Side-chain swaps in a nanobody against a prophage killer protein

The target is a bacterial prophage maintenance system killer protein, or possibly one domain of it. Its site is a mostly helical surface that mixes hydrophobic and charged side chains.

Target sequence: MTAERHEPRWLSRLVLDAIQHDTIATHGGLPGFRDESALESALTRPRHRFAYGETADVAELGAAYGYAIARNHPYVDGNKRTAFLAMVVFVELNGLRFEATEADVVDVMLRLAAGEIQEADLAEWLRKRTAARS

Starting nanobody: EVQLVESGGGLVQPGGSLRLSCAASGFFIIIYTMSWVRQAPGKGLEWIGRIDIDESTDYNPSLQSLVTISRDNSKNTLYLQMNSLRAEDTATYYCARAKSLGSETPGYWGQGTTVTVSS

Modelled complex:
Amino acid sequence: MTAERHEPRWLSRLVLDAIQHDTIATHGGLPGFRDESALESALTRPRHRFAYGETADVAELGAAYGYAIARNHPYVDGNKRTAFLAMVVFVELNGLRFEATEADVVDVMLRLAAGEIQEADLAEWLRKRTAARS
Amino acid sequence: EVQLVESGGGLVQPGGSLRLSCAASGFFIIIYTMSWVRQAPGKGLEWIGRIDIDESTDYNPSLQSLVTISRDNSKNTLYLQMNSLRAEDTATYYCARAKSLGSETPGYWGQGTTVTVSS
């Protein structure tokens, strides 16, 4: 075990594109970007937090993705669901299992859309709903 | 439309090996947990194993030494390698996709491919 924190596996553009494609295919809406550079900025945020943060765990980094995508609004449609799913895929990619009720998911997405949840609170919400993969 | 098409089944002699394929369309396997399940004639479903999005695998303990699950994300294809096949491995083999992102629970299934292990 190194003394350094383990660098997580990051979301790639390929993975993000797959998530957005799935969101539109499942829930409808128009595909494509409102602002593609806003997506690239959102993908950079958790890497930057990891590079300059001492205590960023997987939940904090996952929330950084979700918060940035939801707030930057890079897509024509599906931004909130894509933001949420990016968090889920990120924690799962890094060896954790996400589990939440549908009601919990709807609630957090509405709060995120309304600007009623800060990034740190989103991280705690995510942390409480993730566990080591058995 | 989510589709899963298994192939590679057929007749094989005891002790032989076989690789099954599952071609996915309508979604990308890179973001889903994928599973293999089989059903021997007249029996219930038997879980073989899964591969998660981090590529970690988990297998039915009774089969773990005989099977390997892998995927090729560029071909959107899931594989099941089976070795040292026995008559009791005669079954229809199905691949399955998790019902939703972040779930391990199968929700979409292929029509299956039949493997017959016989002398």
């Amino acid at each position: 075990m190194t003394a350094e924190r383990h660098e997580p596996r990051w979301l790639s553009r390929l993975v993000l594109d797959a998530i957005q494609h799935d969101t539109i295919a499942t829930h409808g809406g128009l595909p494509g970007f409102r602002d593609e550079s806003a997506l690239e900025s959102a993908l950079t945020r958790p890497r930057h937090r990891f590079a300059y943060g001492e205590t960023a765990d997987v939940a904090e980094l996952g929330a950084a993705y979700g918060y940035a995508i939801a707030r930057n609004h890079p897509y024509v449609d599906g931004n909130k669901r894509t933001a949420f799913l990016a968090m889920v895929v990120f924690v799962e990619l890094n060896g954790l299992r996400f589990e939440a009720t549908e009601a919990d998911v709807v609630d957090v997405m509405l709060r995120l859309a309304a600007g009623e949840i800060q990034e740190a609170d989103l991280a705690e919400w995510l942390r409480k709903r993730t566990a080591a993969r058995s | 439309e989510v589709q899963l098409v298994e192939s590679g089944g057929g007749l094989v002699q005891p002790g032989g090996s076989l690789r099954l394929s599952c071609a996915a369309s309508g979604f990308f396997i890179i973001i889903y947990t994928m599973s293999w399940v089989r059903q021997a004639p007249g029996k219930g479903l038997e879980w073989i194993g899964r591969i998660d999005i981090d590529e970690s695998t988990d297998y039915n303990p009774s089969l773990q030494s005989l099977v390997t699950i892998s995927r090729d994300n560029s071909k959107n294809t899931l594989y099941l390698q089976m070795n040292s096949l026995r008559a009791e491995d005669t079954a229809t083999y199905y691949c399955a996709r998790a019902k939703s992102l972040g779930s391990e629970t199968p929700g979409y299934w292929g029509q299956g491919t039949t493997v017959t292990v016989s002398s």

All structures and outcomes here come from calculation, and none has been measured. Residues are numbered sequentially along each chain, without an antibody numbering scheme.

In the starting model, the binder's CDR1 loop lies along the target helix bearing V15, A18, I19 and D22. CDR2 meets target V89, E92, L93, R9 and R133, while CDR3 reaches target L85 and R97. Each trial is compared with the reference, the best design so far.

Trial 1. What does I31->H + G102->Y do to the binder?

Prediction: The pair is disfavored by the calculation. Binder I31 rests against target A18 and I19, while G102 grazes target V88, E92 and F98. Histidine may suit that nonpolar spot less well than isoleucine, but the variant cannot be placed reliably and neither swap is isolated.

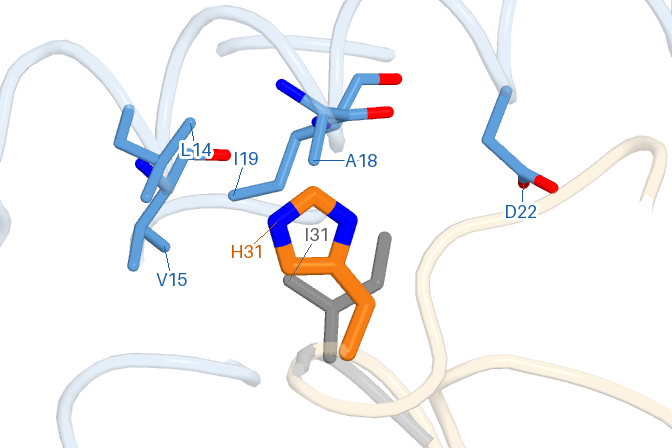
I31->H, overlaid on the earlier pose near target A18 and I19, with the old side chain gray, the new one orange and target residues blue. These views use one predicted model apiece and draw its polar contacts as dashes; the text goes by what most predictions agree on, which may be fewer bonds.

Trial 2. How does I53->W + S56->D fare?

Prediction: It is predicted to diminish binding. Binder I53 nestles among target V89, E92 and L93, and S56 just reaches target R133. Tryptophan may be too bulky here, though there is no dependable pose to confirm it.

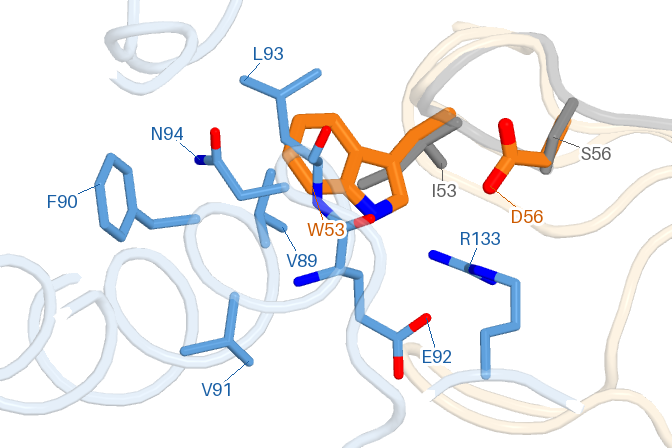
I53->W + S56->D, overlaid on the earlier pose near target V89, E92, L93 and R133.

Trial 3. What about D54->Q + G102->Y?

Prediction: The calculation is indifferent, so the reference stays. Binder D54 has a salt bridge to target R133 and a backbone hydrogen bond with target R9. Glutamine trades both for a hydrogen bond to the backbone of target L93. The new tyrosine meets target F84, V88 and F98, so a gain may be offsetting a loss.

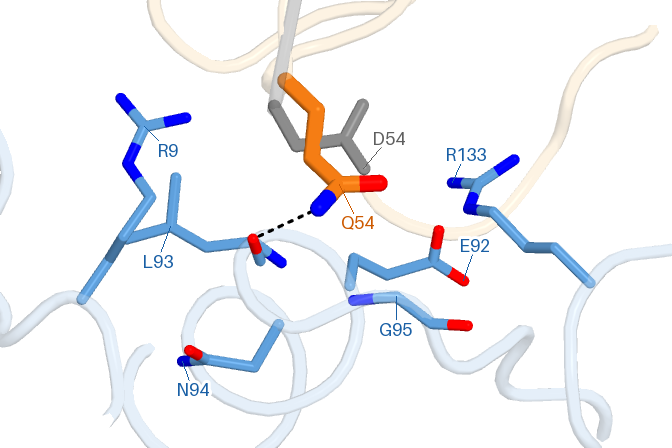
D54->Q beside target R9, L93 and R133.

Trial 4. What follows from D54->I + S56->Y?

Prediction: Binding is expected to diminish. Isoleucine cannot keep the salt bridge to target R133, and tyrosine adds bulk near that same arginine. Either could matter, and the variant's placement is uncertain.

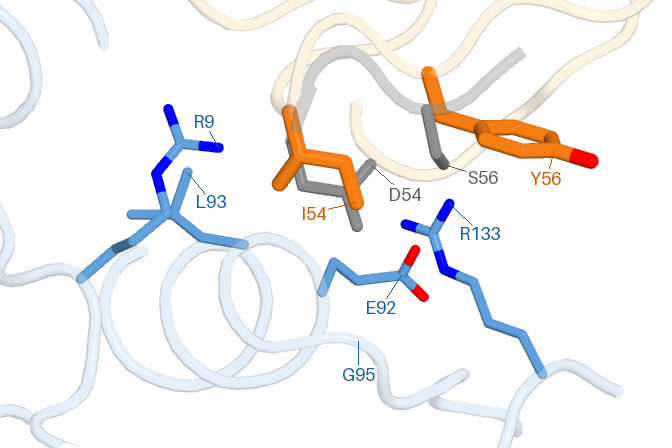
D54->I + S56->Y beside target R9, L93 and R133.

Trial 5. And D54->L alone?

Prediction: The calculation disfavors it. No trustworthy pose emerges, but this time the cost belongs to one swap. A carboxylate plausibly suits the neighborhood of target R9 and R133 better than a hydrocarbon does.

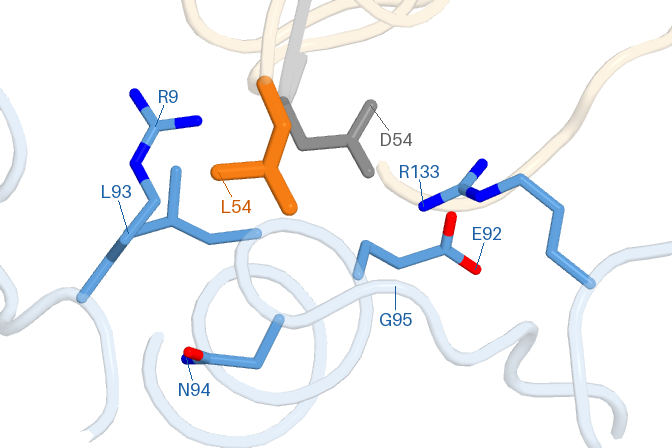
D54->L, overlaid on the earlier pose near target R9, L93 and R133.

Trial 6. Where does L101->V + E104->Y lead?

Prediction: It is predicted to boost binding greatly, and both swaps enter the reference. Valine keeps leucine's contact with target L85. Tyrosine gives up glutamate's salt bridge to target R97 but still lies against that residue, and it hydrogen-bonds to target R133. Binder I31 also gains contact with target D22. A broad ring along an arginine may be worth more than an exposed charge pair, although the credit belongs to the swaps jointly.

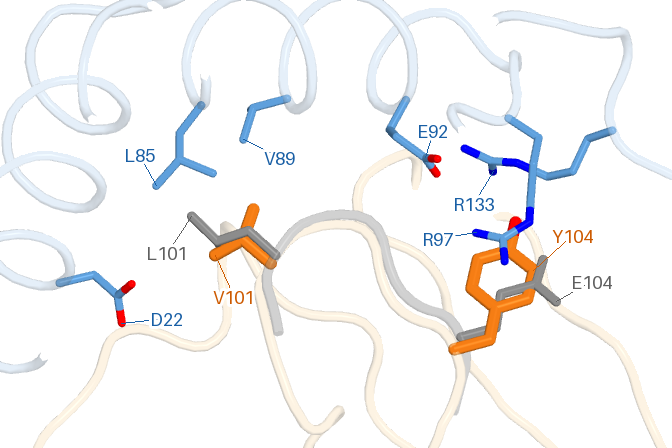
L101->V + E104->Y with target L85, R97 and R133.

Trial 7. What should we expect of F28->S + G102->Y?

Prediction: This pair is favored and becomes the reference. Serine surrenders phenylalanine's contact with target H21 and only brushes target A18. Binder G102 had a backbone hydrogen bond to target R97; tyrosine instead settles among target F84, L85, F98 and V105 and hydrogen-bonds to target E102. Binder Y104 adds a hydrogen bond to target E92. Filling the hydrophobic patch is the likely benefit, but neither swap is tested alone.

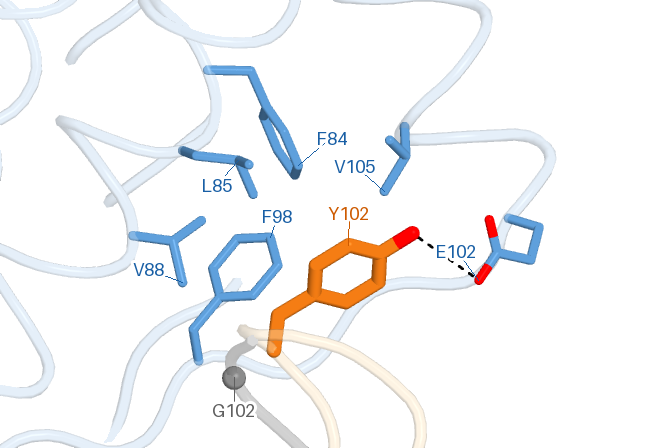
G102->Y among target F84, L85, F98, E102 and V105.

Trial 8. What does S56->Q bring?

Prediction: It is disfavored. Serine's faint contact with target R133 gives way to nothing stable, and binder Y104 loses its packing against target E92. The longer side chain apparently finds no partner.

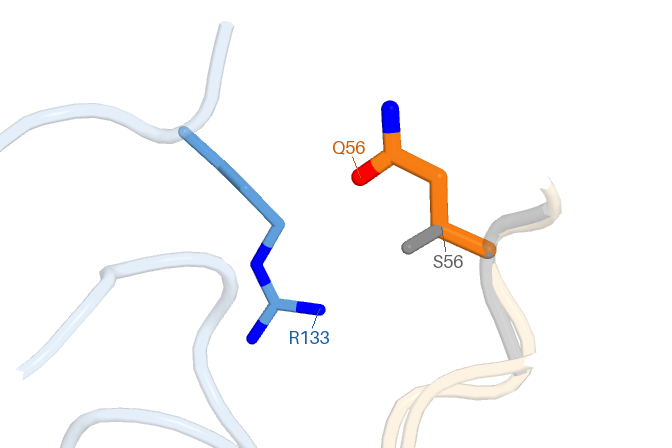
S56->Q near target R133.

Trial 9. How does Y102->P + Y104->E compare?

Prediction: Modelled binding diminishes sharply. Proline touches target V88, E92 and F98, but lacks tyrosine's reach to target F84, L85, E102 and V105. Glutamate loses the hydrogen bond to target E92 and forms salt bridges with target R97 and R133. Those bridges seem a poor exchange for the two rings.

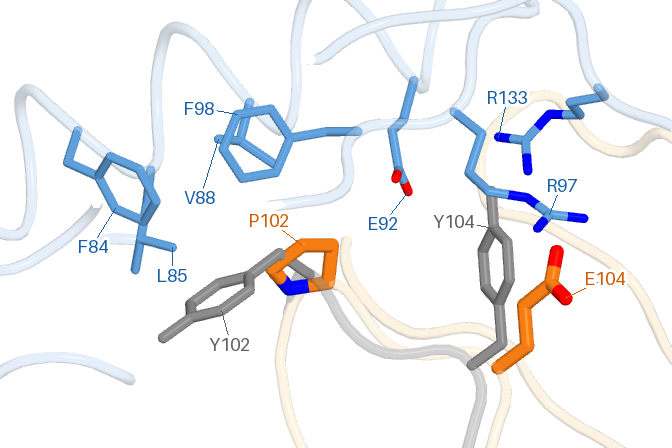
Y102->P + Y104->E with target F84, E92, R97, F98 and R133.

Trial 10. What happens with Y32->S?

Prediction: The calculation strongly disfavors it. Binder Y32 leans on target D22 and hydrogen-bonds to it, and serine appears too short to do either. The binder's own R97 picks up a salt bridge to target D22, but both CDR3 tyrosines lose interactions, which suggests that Y32 helps seat the wider interface.

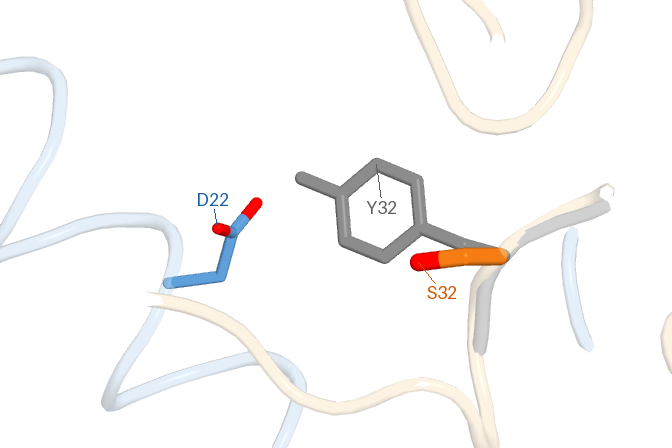
Y32->S beside target D22.

Trial 11. What of I53->L + Y104->E?

Prediction: The pair is predicted to diminish binding. Leucine keeps target V89 and E92 but loses L93. Glutamate exchanges the hydrogen bond to target E92 for a salt bridge to target R97, and binder Y102 loses packing against target E102 and V105. This trial alone cannot divide the cost.

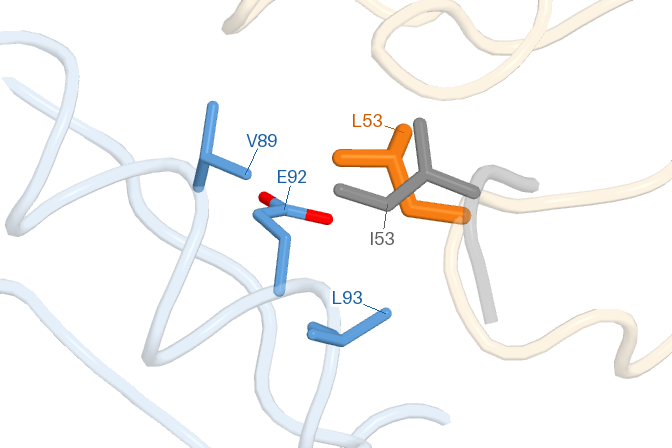
I53->L with target V89, E92 and L93.

Trial 12. How does the calculation judge G26->Y + S28->E?

Prediction: It disfavors them. Binder G26 skims target H21, whereas tyrosine finds no lasting partner. Glutamate makes fuller contact with target A18, but binder I30 loses that residue, and Y102 loses packing against target L85 and E102. Extra bulk at this edge may disturb the fit elsewhere.

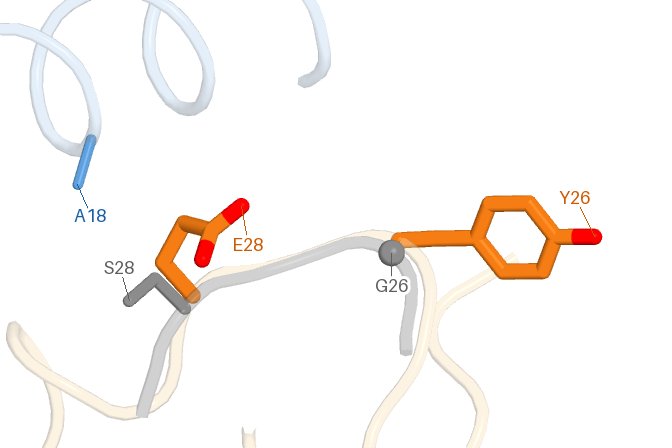
G26->Y + S28->E with target A18.

Trial 13. What comes of Y32->Q + Y104->N?

Prediction: Binding is expected to diminish greatly. Glutamine does not hold target D22, and asparagine leaves target E92 and R97 for a hydrogen bond to target E99. Polarity alone seems not to replace these rings, though their shares are not separated here.

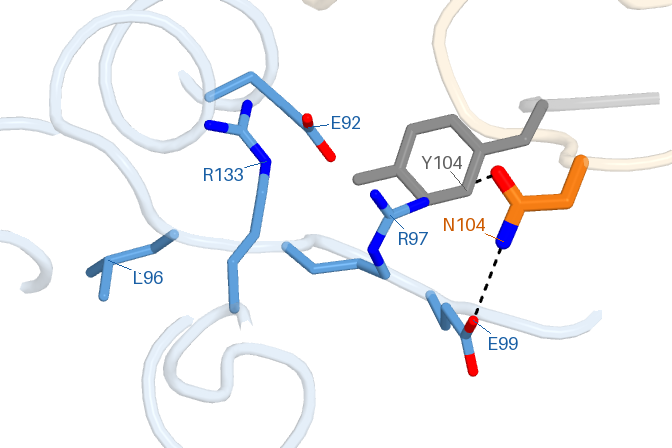
Y104->N near target E92, R97 and E99.

Trial 14. What is the effect of D52->Y?

Prediction: It is predicted to boost binding and joins the reference. Aspartate's salt bridge to target R133 goes, and tyrosine lies against target R97 instead. Contact along that long arginine side chain may more than repay the lost charge pair.

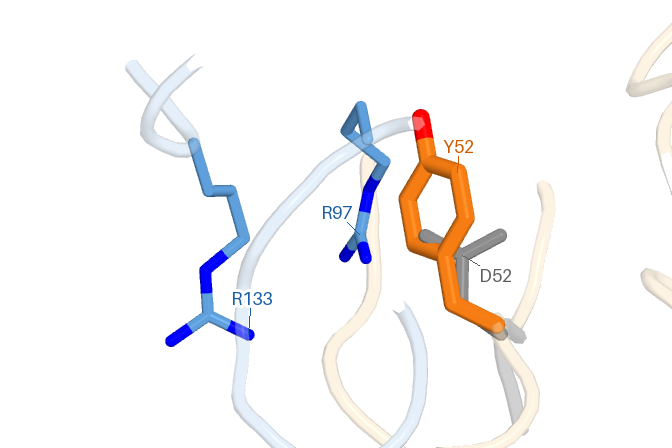
D52->Y with target R97 and R133.

Trial 15. And the same substitution nearby, D54->Y?

Prediction: It is heavily disfavored. Tyrosine still touches target L93 and hydrogen-bonds to target R133, but the salt bridge and the backbone bond with target R9 disappear. Binder S56 also loses a hydrogen bond to target R133. This polar network appears to depend on a compact, charged residue.

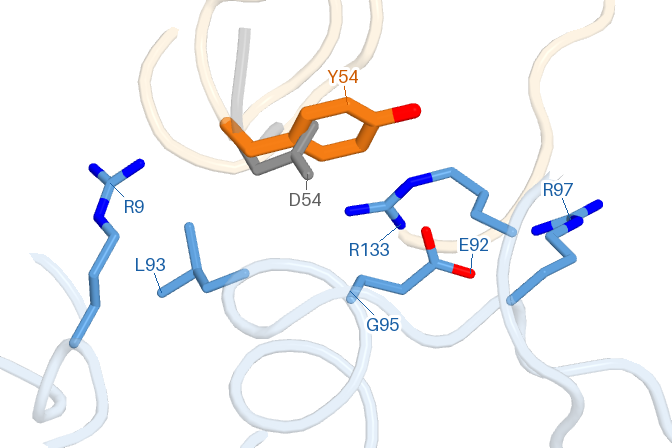
D54->Y beside target R9, L93 and R133.

Trial 16. How does Y52->R turn out?

Prediction: Computed binding is about the same, and the reference keeps tyrosine. Arginine shifts the contact from target R97 to target R133, despite their like charges. Binder Y104 gains a hydrogen bond to target R133 and loses one to the backbone of target F98. With tyrosine and arginine level, size or the absence of negative charge may matter more here than a ring.

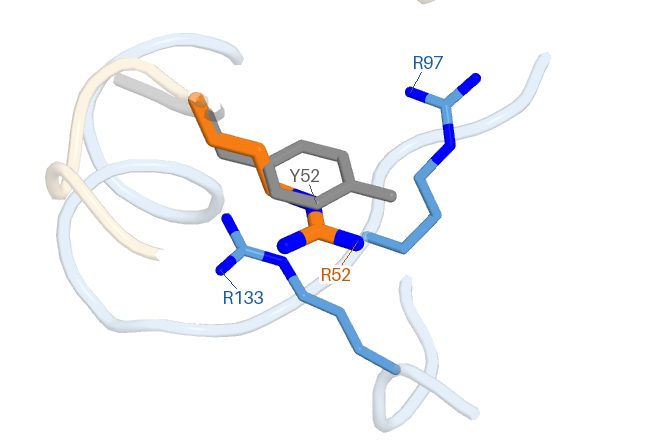
Y52->R with target R97 and R133.

Trial 17. What does I53->L do by itself?

Prediction: It is neither favored nor disfavored, so isoleucine stays. Leucine again holds target V89 and E92 while losing L93. That points to Y104->E as the cost in trial 11, although the reference has since changed.

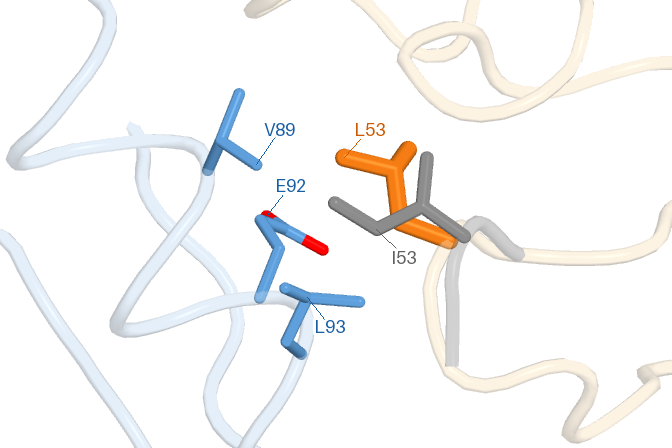
I53->L beside target V89, E92 and L93.

The best design of the series carries F28->S + D52->Y + L101->V + G102->Y + E104->Y. The calculation favors it by a wide margin over the start and models its interface with confidence.

Final nanobody: EVQLVESGGGLVQPGGSLRLSCAASGFSIIIYTMSWVRQAPGKGLEWIGRIYIDESTDYNPSLQSLVTISRDNSKNTLYLQMNSLRAEDTATYYCARAKSVYSYTPGYWGQGTTVTVSS

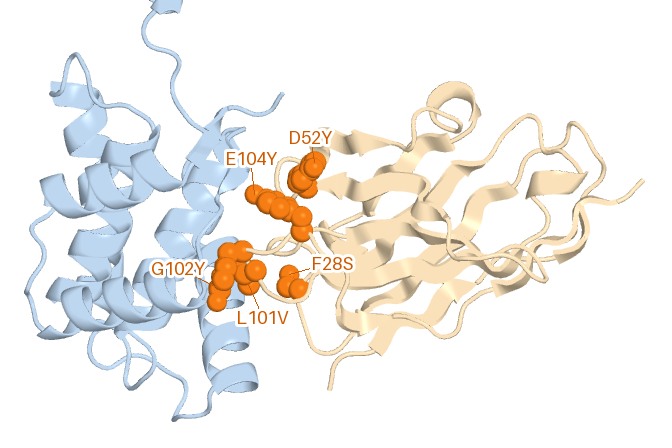
The whole final complex, with the target pale blue, the binder pale orange and side chains that differ from the start as orange spheres.

What, then, does this target want from a binder? The predictions favor tyrosines that combine packing with a hydrogen bond to a carboxylate: Y32 at target D22, Y102 reaching across the patch around target F84 and F98 to target E102, and Y104 between target E92 and R97. They favor aspartate at binder position 54, beside target R9 and R133, and tyrosine or arginine at position 52. Aliphatic side chains at binder positions 30, 31, 53 and 101 cover the nonpolar helical surfaces, with isoleucine or leucine serving at 53. Serine is retained at positions 28 and 56.

The predictions argue against shrinking the tyrosines at binder positions 32, 102 and 104, placing a hydrophobic or aromatic residue at 54, lengthening 56, or enlarging 26 and 28 together. Salt bridges need judging by position: the favored design keeps the one at binder position 54 and does without those at 52 and 104.